A helical minibinder against alanyl-tRNA synthetase

The surface covered by the binder lay on an alanyl-tRNA synthetase sequence from Alphaproteobacteria, possibly a single domain of the enzyme. It comprised parts of several helices and their neighbouring loops, with nonpolar side chains set among polar and charged ones.

The target sequence was: MQRDRTLMPAEALRLAALGVLAGHETMAYAALATEVRLFTASYGGSPIDVMSSSIELLRFESLIEVVEKADDPGDAIVALTAEGREELEALLQSPVKTAGAYAKLLTALKMRFLHLLTDDQRTLQRELFADSLERELARLLDLRGRLSGEHPDFLAWLDLDIDRVKAELIWFEQHA

The starting binder, 71 residues long, was: SQRDFIKALVRADIKELREVFAEYGRSSESVDELEEEVDESFKRDVSDKEFAEIIQRLLDLILEAGEEAQQ

This is the structural model for those sequences.
């Protein structure tokens, strides 16, 4: 049961690596690290590219395994274990705090790999995202009303932010 | 060896972390402390559990820096 688990920033690298590997069945260790690094860098503006050593934590936890050794360990071929797939599914079903650190990256990772869940699980996750966006929209509309006398440049930015949330809700309604 | 490979990865990651801290104007004291501990640990046989603990601490520092940059 993963009902009490909220995705923490440390789990972003775990979710990224497990998700990438699930899509490829097997991969060279260095190729996995490179794909995770590129995706993570694109979404965070974070100093965190995947550190190559962090993937070793997954091996120590038996979430991935070496299926073909190589002279250069970076060329070793790795695969997802049954435990790794269970962990991936748990991470995909764990909520992301809307205002937490790394929220953008964690959300992007969930969206990238959500297709790995069953249809019912995937639909539930999309509904949870939409519910969260509805609450955010309500908060922003309330803020807009309370601050209606503020400087026009700020109000224009806030209206743009409100439009962003509305557009995201429309997207989820069309793809639910 | 696999141990030598992991040691090289850890040292490369520490170097990158130091560069990130410098780019953010962050004190390198915690990176220096970790590197000193790693240098002492690598003088002896390091168990898989000790490697995992070192790697986890490195990851925690990287994520902490990223969290501060995003706030």
């Amino acid at each position: 049961m993963q009902r009490d688990r909220t995705l923490m920033p440390a789990e972003a690298l775990r979710l990224a690596a497990l998700g990438v590997l699930a899509g490829h069945e097997t991969m060279a260790y260095a190729a996995l690290a490179t794909e995770v690094r590129l995706f993570t860098a694109s979404y965070g503006g974070s100093p965190i590219d995947v550190m190559s050593s962090s993937i070793e934590l997954l091996r120590f936890e038996s979430l991935i395994e070496v299926v073909e050794k190589a002279d250069d360990p970076g060329d070793a071929i790795v695969a997802l274990t049954a435990e790794g797939r269970e962990e991936l599914e748990a991470l995909l079903q764990s909520p992301v705090k809307t205002a937490g650190a790394y929220a953008k990256l964690l959300t992007a990772l969930k969206m990238r790999f959500l297709h790995l869940l069953t249809d019912d699980q995937r639909t539930l996750q999309r509904e949870l995202f939409a519910d969260s966006l509805e609450r955010e929209l309500a908060r922003l509309l309330d803020l807009r009303g309370r601050l209606s006398g503020e400087h026009p440049d700020f109000l224009a930015w806030l209206d743009l932010d409100i439009d962003r949330v509305k557009a995201e809700l429309i997207w989820f309604e069309q793809h639910a | 060896s696999q141990r030598d490979f992991i040691k090289a990865l850890v040292r490369a990651d520490i170097k990158e972390l130091r560069e990130v801290f410098a780019e953010y104007g962050r004190s390198s004291e915690s990176v220096d402390e970790l590197e000193e501990e790693v240098d002492e640990s690598f003088k002896r046989d390091v168990s898989d559990k000790e490697f995992a603990e070192i790697i986890q601490r490195l990851l925690d520092l990287i994520l902490e820096a990223g969290e501060e940059a995003q706030q």

All structures and effects on binding described here were computed, and none was measured. Each design made one replacement in the template, meaning the best binder found up to that point.

The first design was p.Phe5Leu, in the binder's first helix. The starting binder had no reliable placement on the target, so no partners could be assigned to Phe5. On this prediction, the smaller, non-aromatic leucine would make binding weaker. The placement stayed uncertain, leaving no contacts to explain the loss.

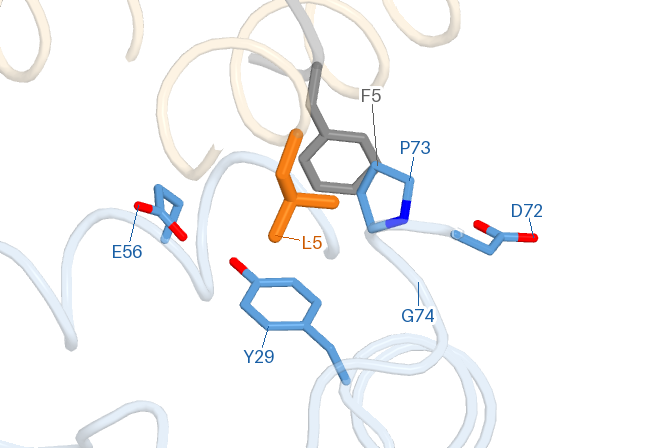
The p.Phe5Leu replacement is shown with target Tyr29, Glu56 and Pro73, with the old side chain gray, the new one orange and target residues blue. The close-ups each come from a single predicted structure, whose polar contacts are dashed; only those that persist from model to model count as bonds in the text.

Next, p.Gly66Gln added a polar side chain in the binder's third helix, where the glycine had no known partners. What it did, basically, was reduce predicted binding. Glutamine usually suits a helix better than glycine, but no dependable complex emerged.

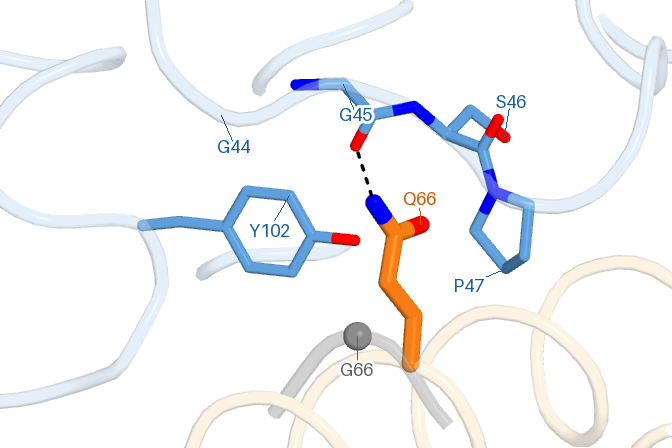
The p.Gly66Gln replacement is shown with target Ser46, Pro47 and Tyr102.

In the same helix, p.Ile55Val removed one carbon from a residue whose contacts were also unknown. For this binder, the replacement was predicted to hinder binding. The binder's position remained unresolved, as did the cause.

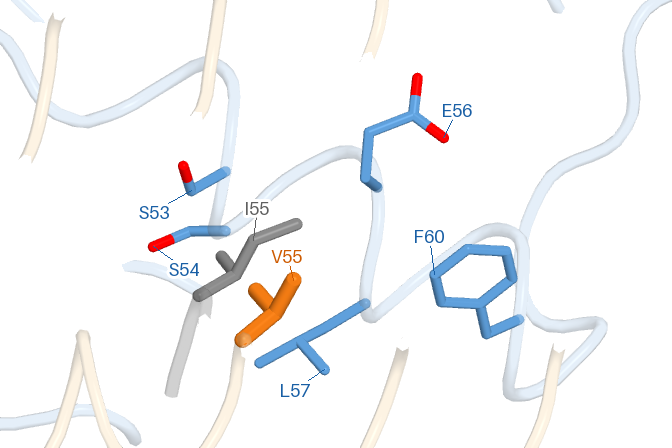
The p.Ile55Val replacement is shown with target Ser53, Leu57 and Phe60.

The design p.Ala52Asp put a negative charge in place of a third-helix methyl group with no established partners. When introduced into this binder, it impaired modelled binding to the target. Aspartate is costly to bury and a poor helix former, though without a trustworthy complex either explanation was a guess.

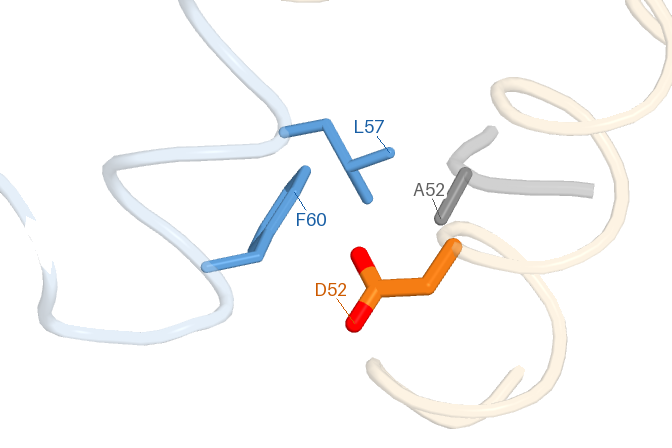
The p.Ala52Asp replacement is shown with target Leu57 and Phe60.

Near the end of the third helix, p.Gln70Phe exchanged an amide of unknown contacts for an aromatic ring. The substitution was about neutral with respect to predicted affinity. The added nonpolar surface did not settle the binder onto the target, and the template was kept.

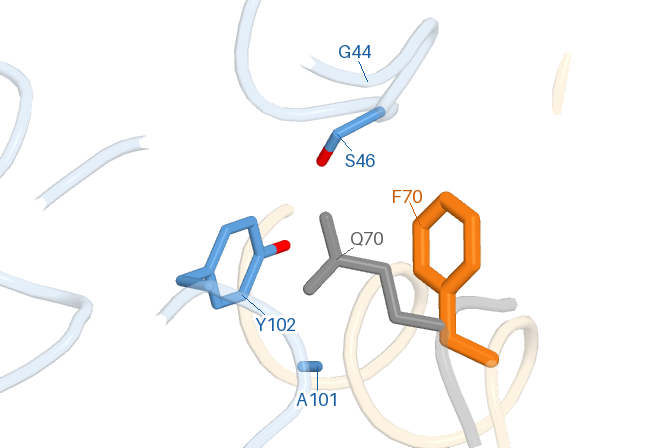
The p.Gln70Phe replacement is shown with target Ser46, Ala101 and Tyr102.

With p.Phe5Met, the first-helix ring, still without assigned neighbours, became a flexible chain. On this prediction, methionine would make binding weaker. As with leucine, there was no credible interface from which to read a reason.

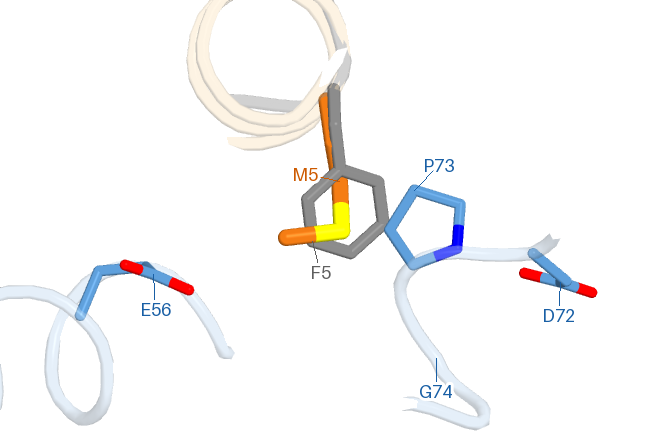
The p.Phe5Met replacement is shown with target Glu56, Asp72 and Pro73.

The design p.Ala52Trp placed the largest side chain at binder position 52, whose surroundings remained undefined. Its effect was to reduce computed binding. The docking was again uncertain, but losses with both aspartate and tryptophan hinted that a small residue suited this position.

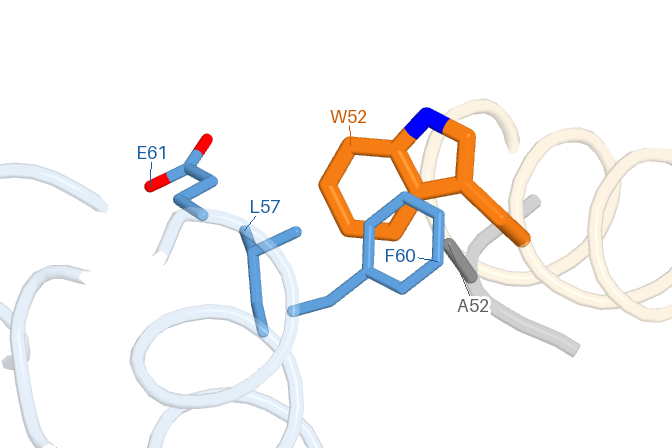
The p.Ala52Trp replacement is shown with target Leu57, Phe60 and Glu61.

Then p.Ile55Phe swapped a branched side chain, its partners still unknown, for a larger, flat one. For this binder, phenylalanine was expected to hinder binding. Neither shrinking nor enlarging the residue had produced an interpretable complex.

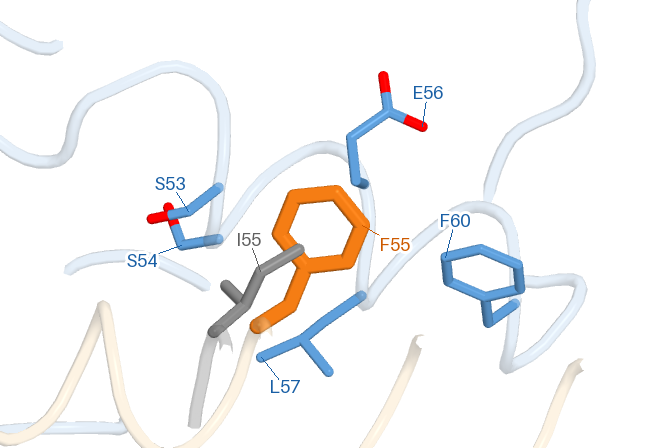
The p.Ile55Phe replacement is shown with target Ser53, Leu57 and Phe60.

Early in the third helix, p.Asp48Gln lengthened and neutralized an aspartate with no identified contacts. Once introduced, it impaired predicted binding to the target. Acidic residues often stabilize the start of a helix, but the poorly defined complex gave no evidence on the cause.

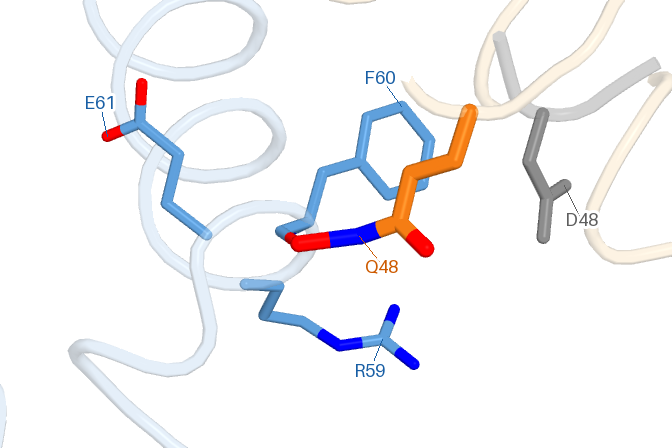
The p.Asp48Gln replacement is shown with target Arg59, Phe60 and Glu61.

The design p.Gly66Met gave the binder's glycine, still lacking known partners, a long nonpolar side chain. The substitution was roughly neutral for modelled affinity. Methionine was tolerated better than glutamine, yet the binder stayed unplaced and the template unchanged.

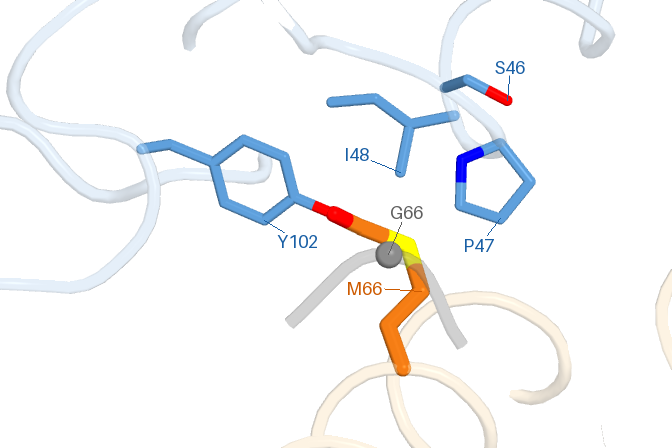
The p.Gly66Met replacement is shown with target Ser46, Pro47 and Ile48.

Midway along the third helix, p.Leu59Ser exchanged a bulky hydrophobic residue of undetermined contacts for a small polar one. On this prediction, it would make binding far stronger. The binder now took a well-defined position, with its Ser59 against target Val50. Leucine had perhaps been too large to let the helix lie close to that loop. No hydrogen bond from the serine to the target was seen, so size seemed a likelier reason than polarity. This design became the template.

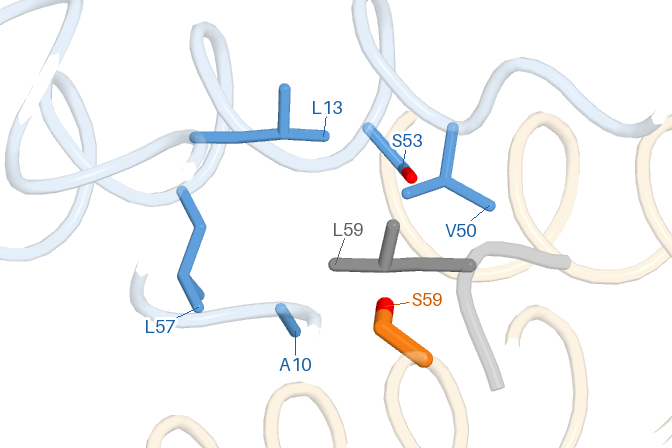
The p.Leu59Ser replacement is shown with target Val50, Ser53 and Leu57.

One turn along, p.Ile62Asp altered a binder residue that rested on target Ile48 and Val50. What it did was sharply reduce predicted binding. The binder lost its defined placement altogether. A carboxylate pressed against two hydrocarbon side chains would give up water and gain no polar partner, which probably made this loop a poor place for it. The template kept Ile62.

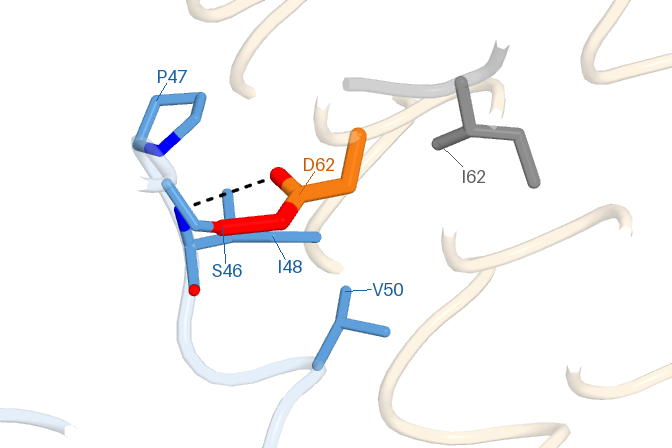
The p.Ile62Asp replacement is shown with target Pro47, Ile48 and Val50.

The design p.Gln56Met changed a third-helix residue that touched target Arg14 and Leu57. For this binder, methionine was predicted to help binding. It retained both contacts and also reached target Ala10 and Glu11. Similar in length to glutamine but nonpolar, it plausibly fitted better against the alanine, the leucine and the carbon stems of the two charged residues. The new template carried both Ser59 and Met56.

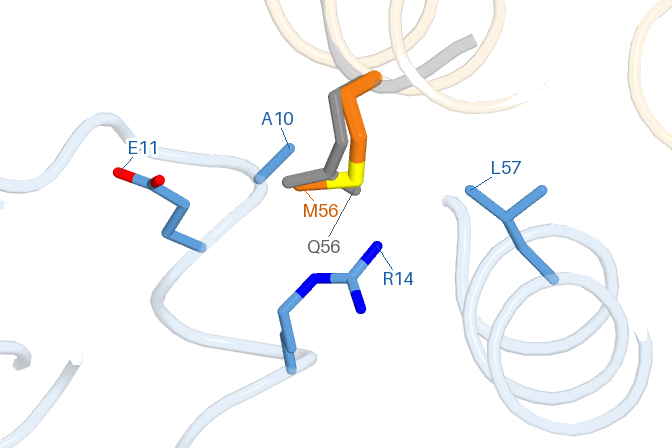
The p.Gln56Met replacement is shown with target Ala10, Glu11, Arg14 and Leu57.

The replacement p.Phe5Leu was then tried in this template, where binder Phe5 lay against target Glu56. Introduced here, it had essentially no effect on computed binding. Leucine made the same contact, suggesting that the ring was dispensable in this complex. The same replacement had been unfavorable in the starting binder, so its effect depended on the background. Phe5 stayed.

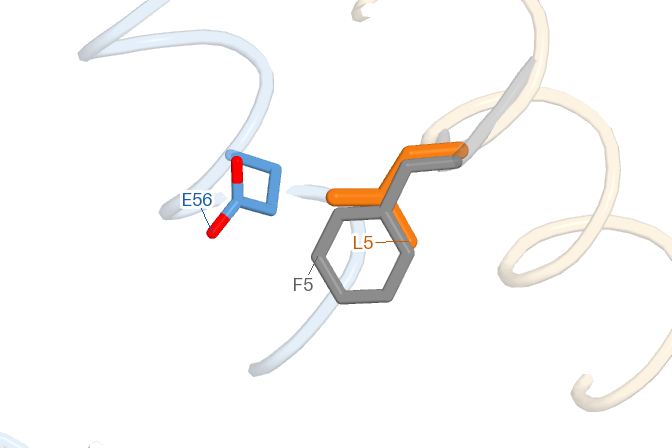
The p.Phe5Leu replacement is shown with target Glu56.

With p.Asp48Asn, the charge was removed from a binder residue that touched target Phe60. The substitution was close to neutral for predicted affinity. Asparagine, nearly identical in shape, still met Phe60, so the contact apparently did not depend on charge. The template retained Asp48.

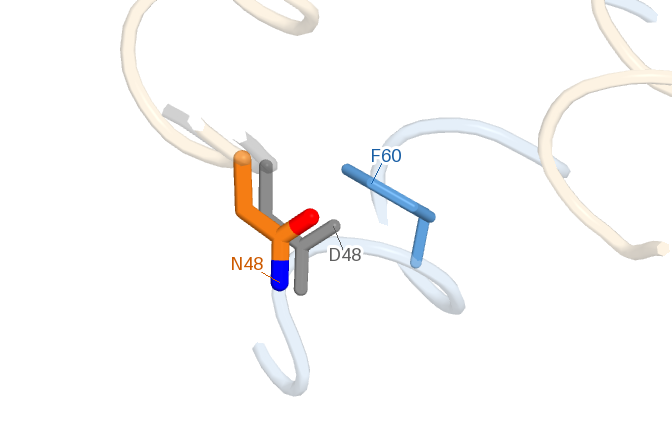
The p.Asp48Asn replacement is shown with target Phe60.

The replacement p.Ile55Val was also revisited, with binder Ile55 now resting on target Leu57. On this prediction, valine would make binding much the same. It still reached Leu57, so the extra carbon seemed to matter little in this template, despite the loss in the starting binder. Ile55 was kept.

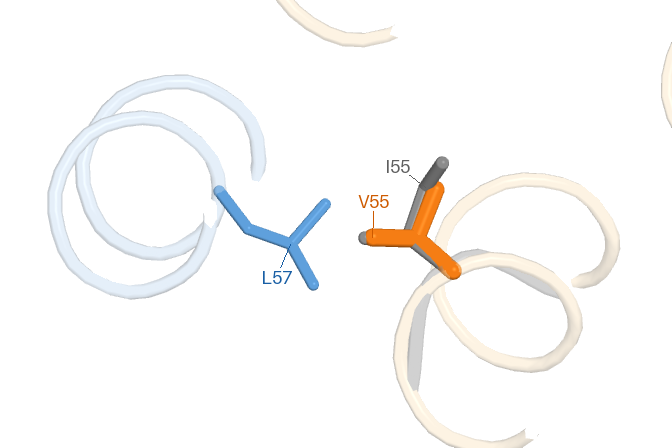
The p.Ile55Val replacement is shown with target Leu57.

The design p.Ala52Tyr put a phenolic ring where the binder's alanine met target Leu57 and Glu61. What it did, basically, was greatly reduce modelled binding. Tyrosine touched the same two residues, so the contacts alone did not explain the drop. Crowding between closely apposed helices was a reasonable inference, consistent with aspartate and tryptophan, both larger than alanine, also faring worse.

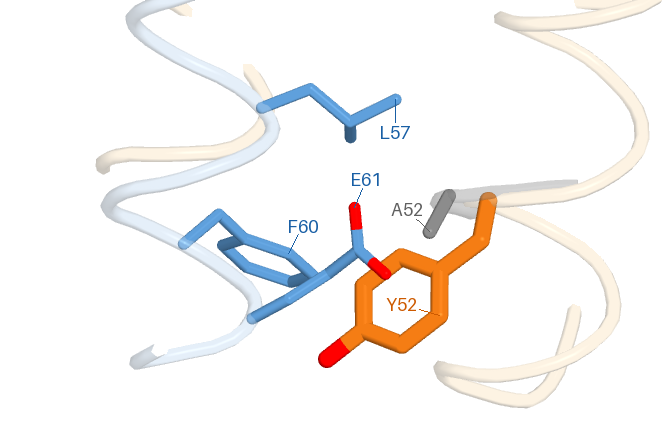
The p.Ala52Tyr replacement is shown with target Leu57, Phe60 and Glu61.

The best design overall was p.Gln56Met/p.Leu59Ser, with a confidently modelled interface and far better predicted binding than the start.

Its sequence was: SQRDFIKALVRADIKELREVFAEYGRSSESVDELEEEVDESFKRDVSDKEFAEIIMRLSDLILEAGEEAQQ

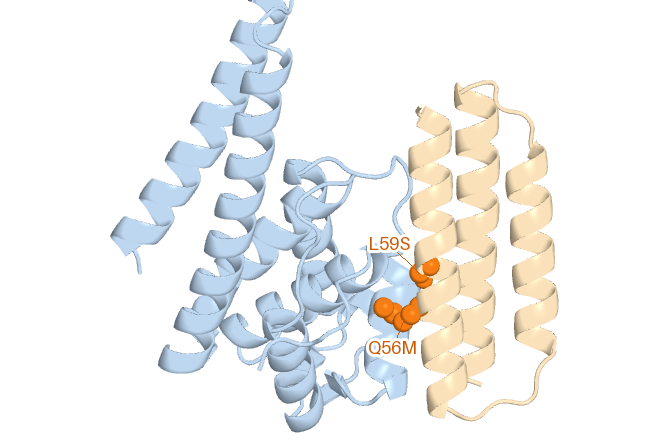
The final complex is shown with the target pale blue, the binder pale orange and the side chains of Met56 and Ser59 as orange spheres.

In this model, the binder's first and third helices carried the interface. From the first, Ile6 lay against target Glu56, Leu57 and Phe60, and Leu17 against target Ile48, while Gln2 and Asp13 formed hydrogen bonds to target Glu56 and Ser53, respectively. From the third, Asp60 hydrogen-bonded to the backbone of target Ala10, and Leu63 covered target Pro9, Ala10 and Val50. None of these binder residues was varied, so their individual importance remained untested.

The predictions favored a binder that fitted closely over the target's Ile48–Val50 loop and its Leu57. That meant a small residue such as serine at binder position 59, a hydrophobic one such as isoleucine at 62, a flexible nonpolar one such as methionine at 56, and alanine at 52. Once the binder was seated, positions 5, 48 and 55 accepted conservative replacements without gain. The predictions argued most strongly against leucine at 59, a negative charge at 62 and a bulky ring at 52.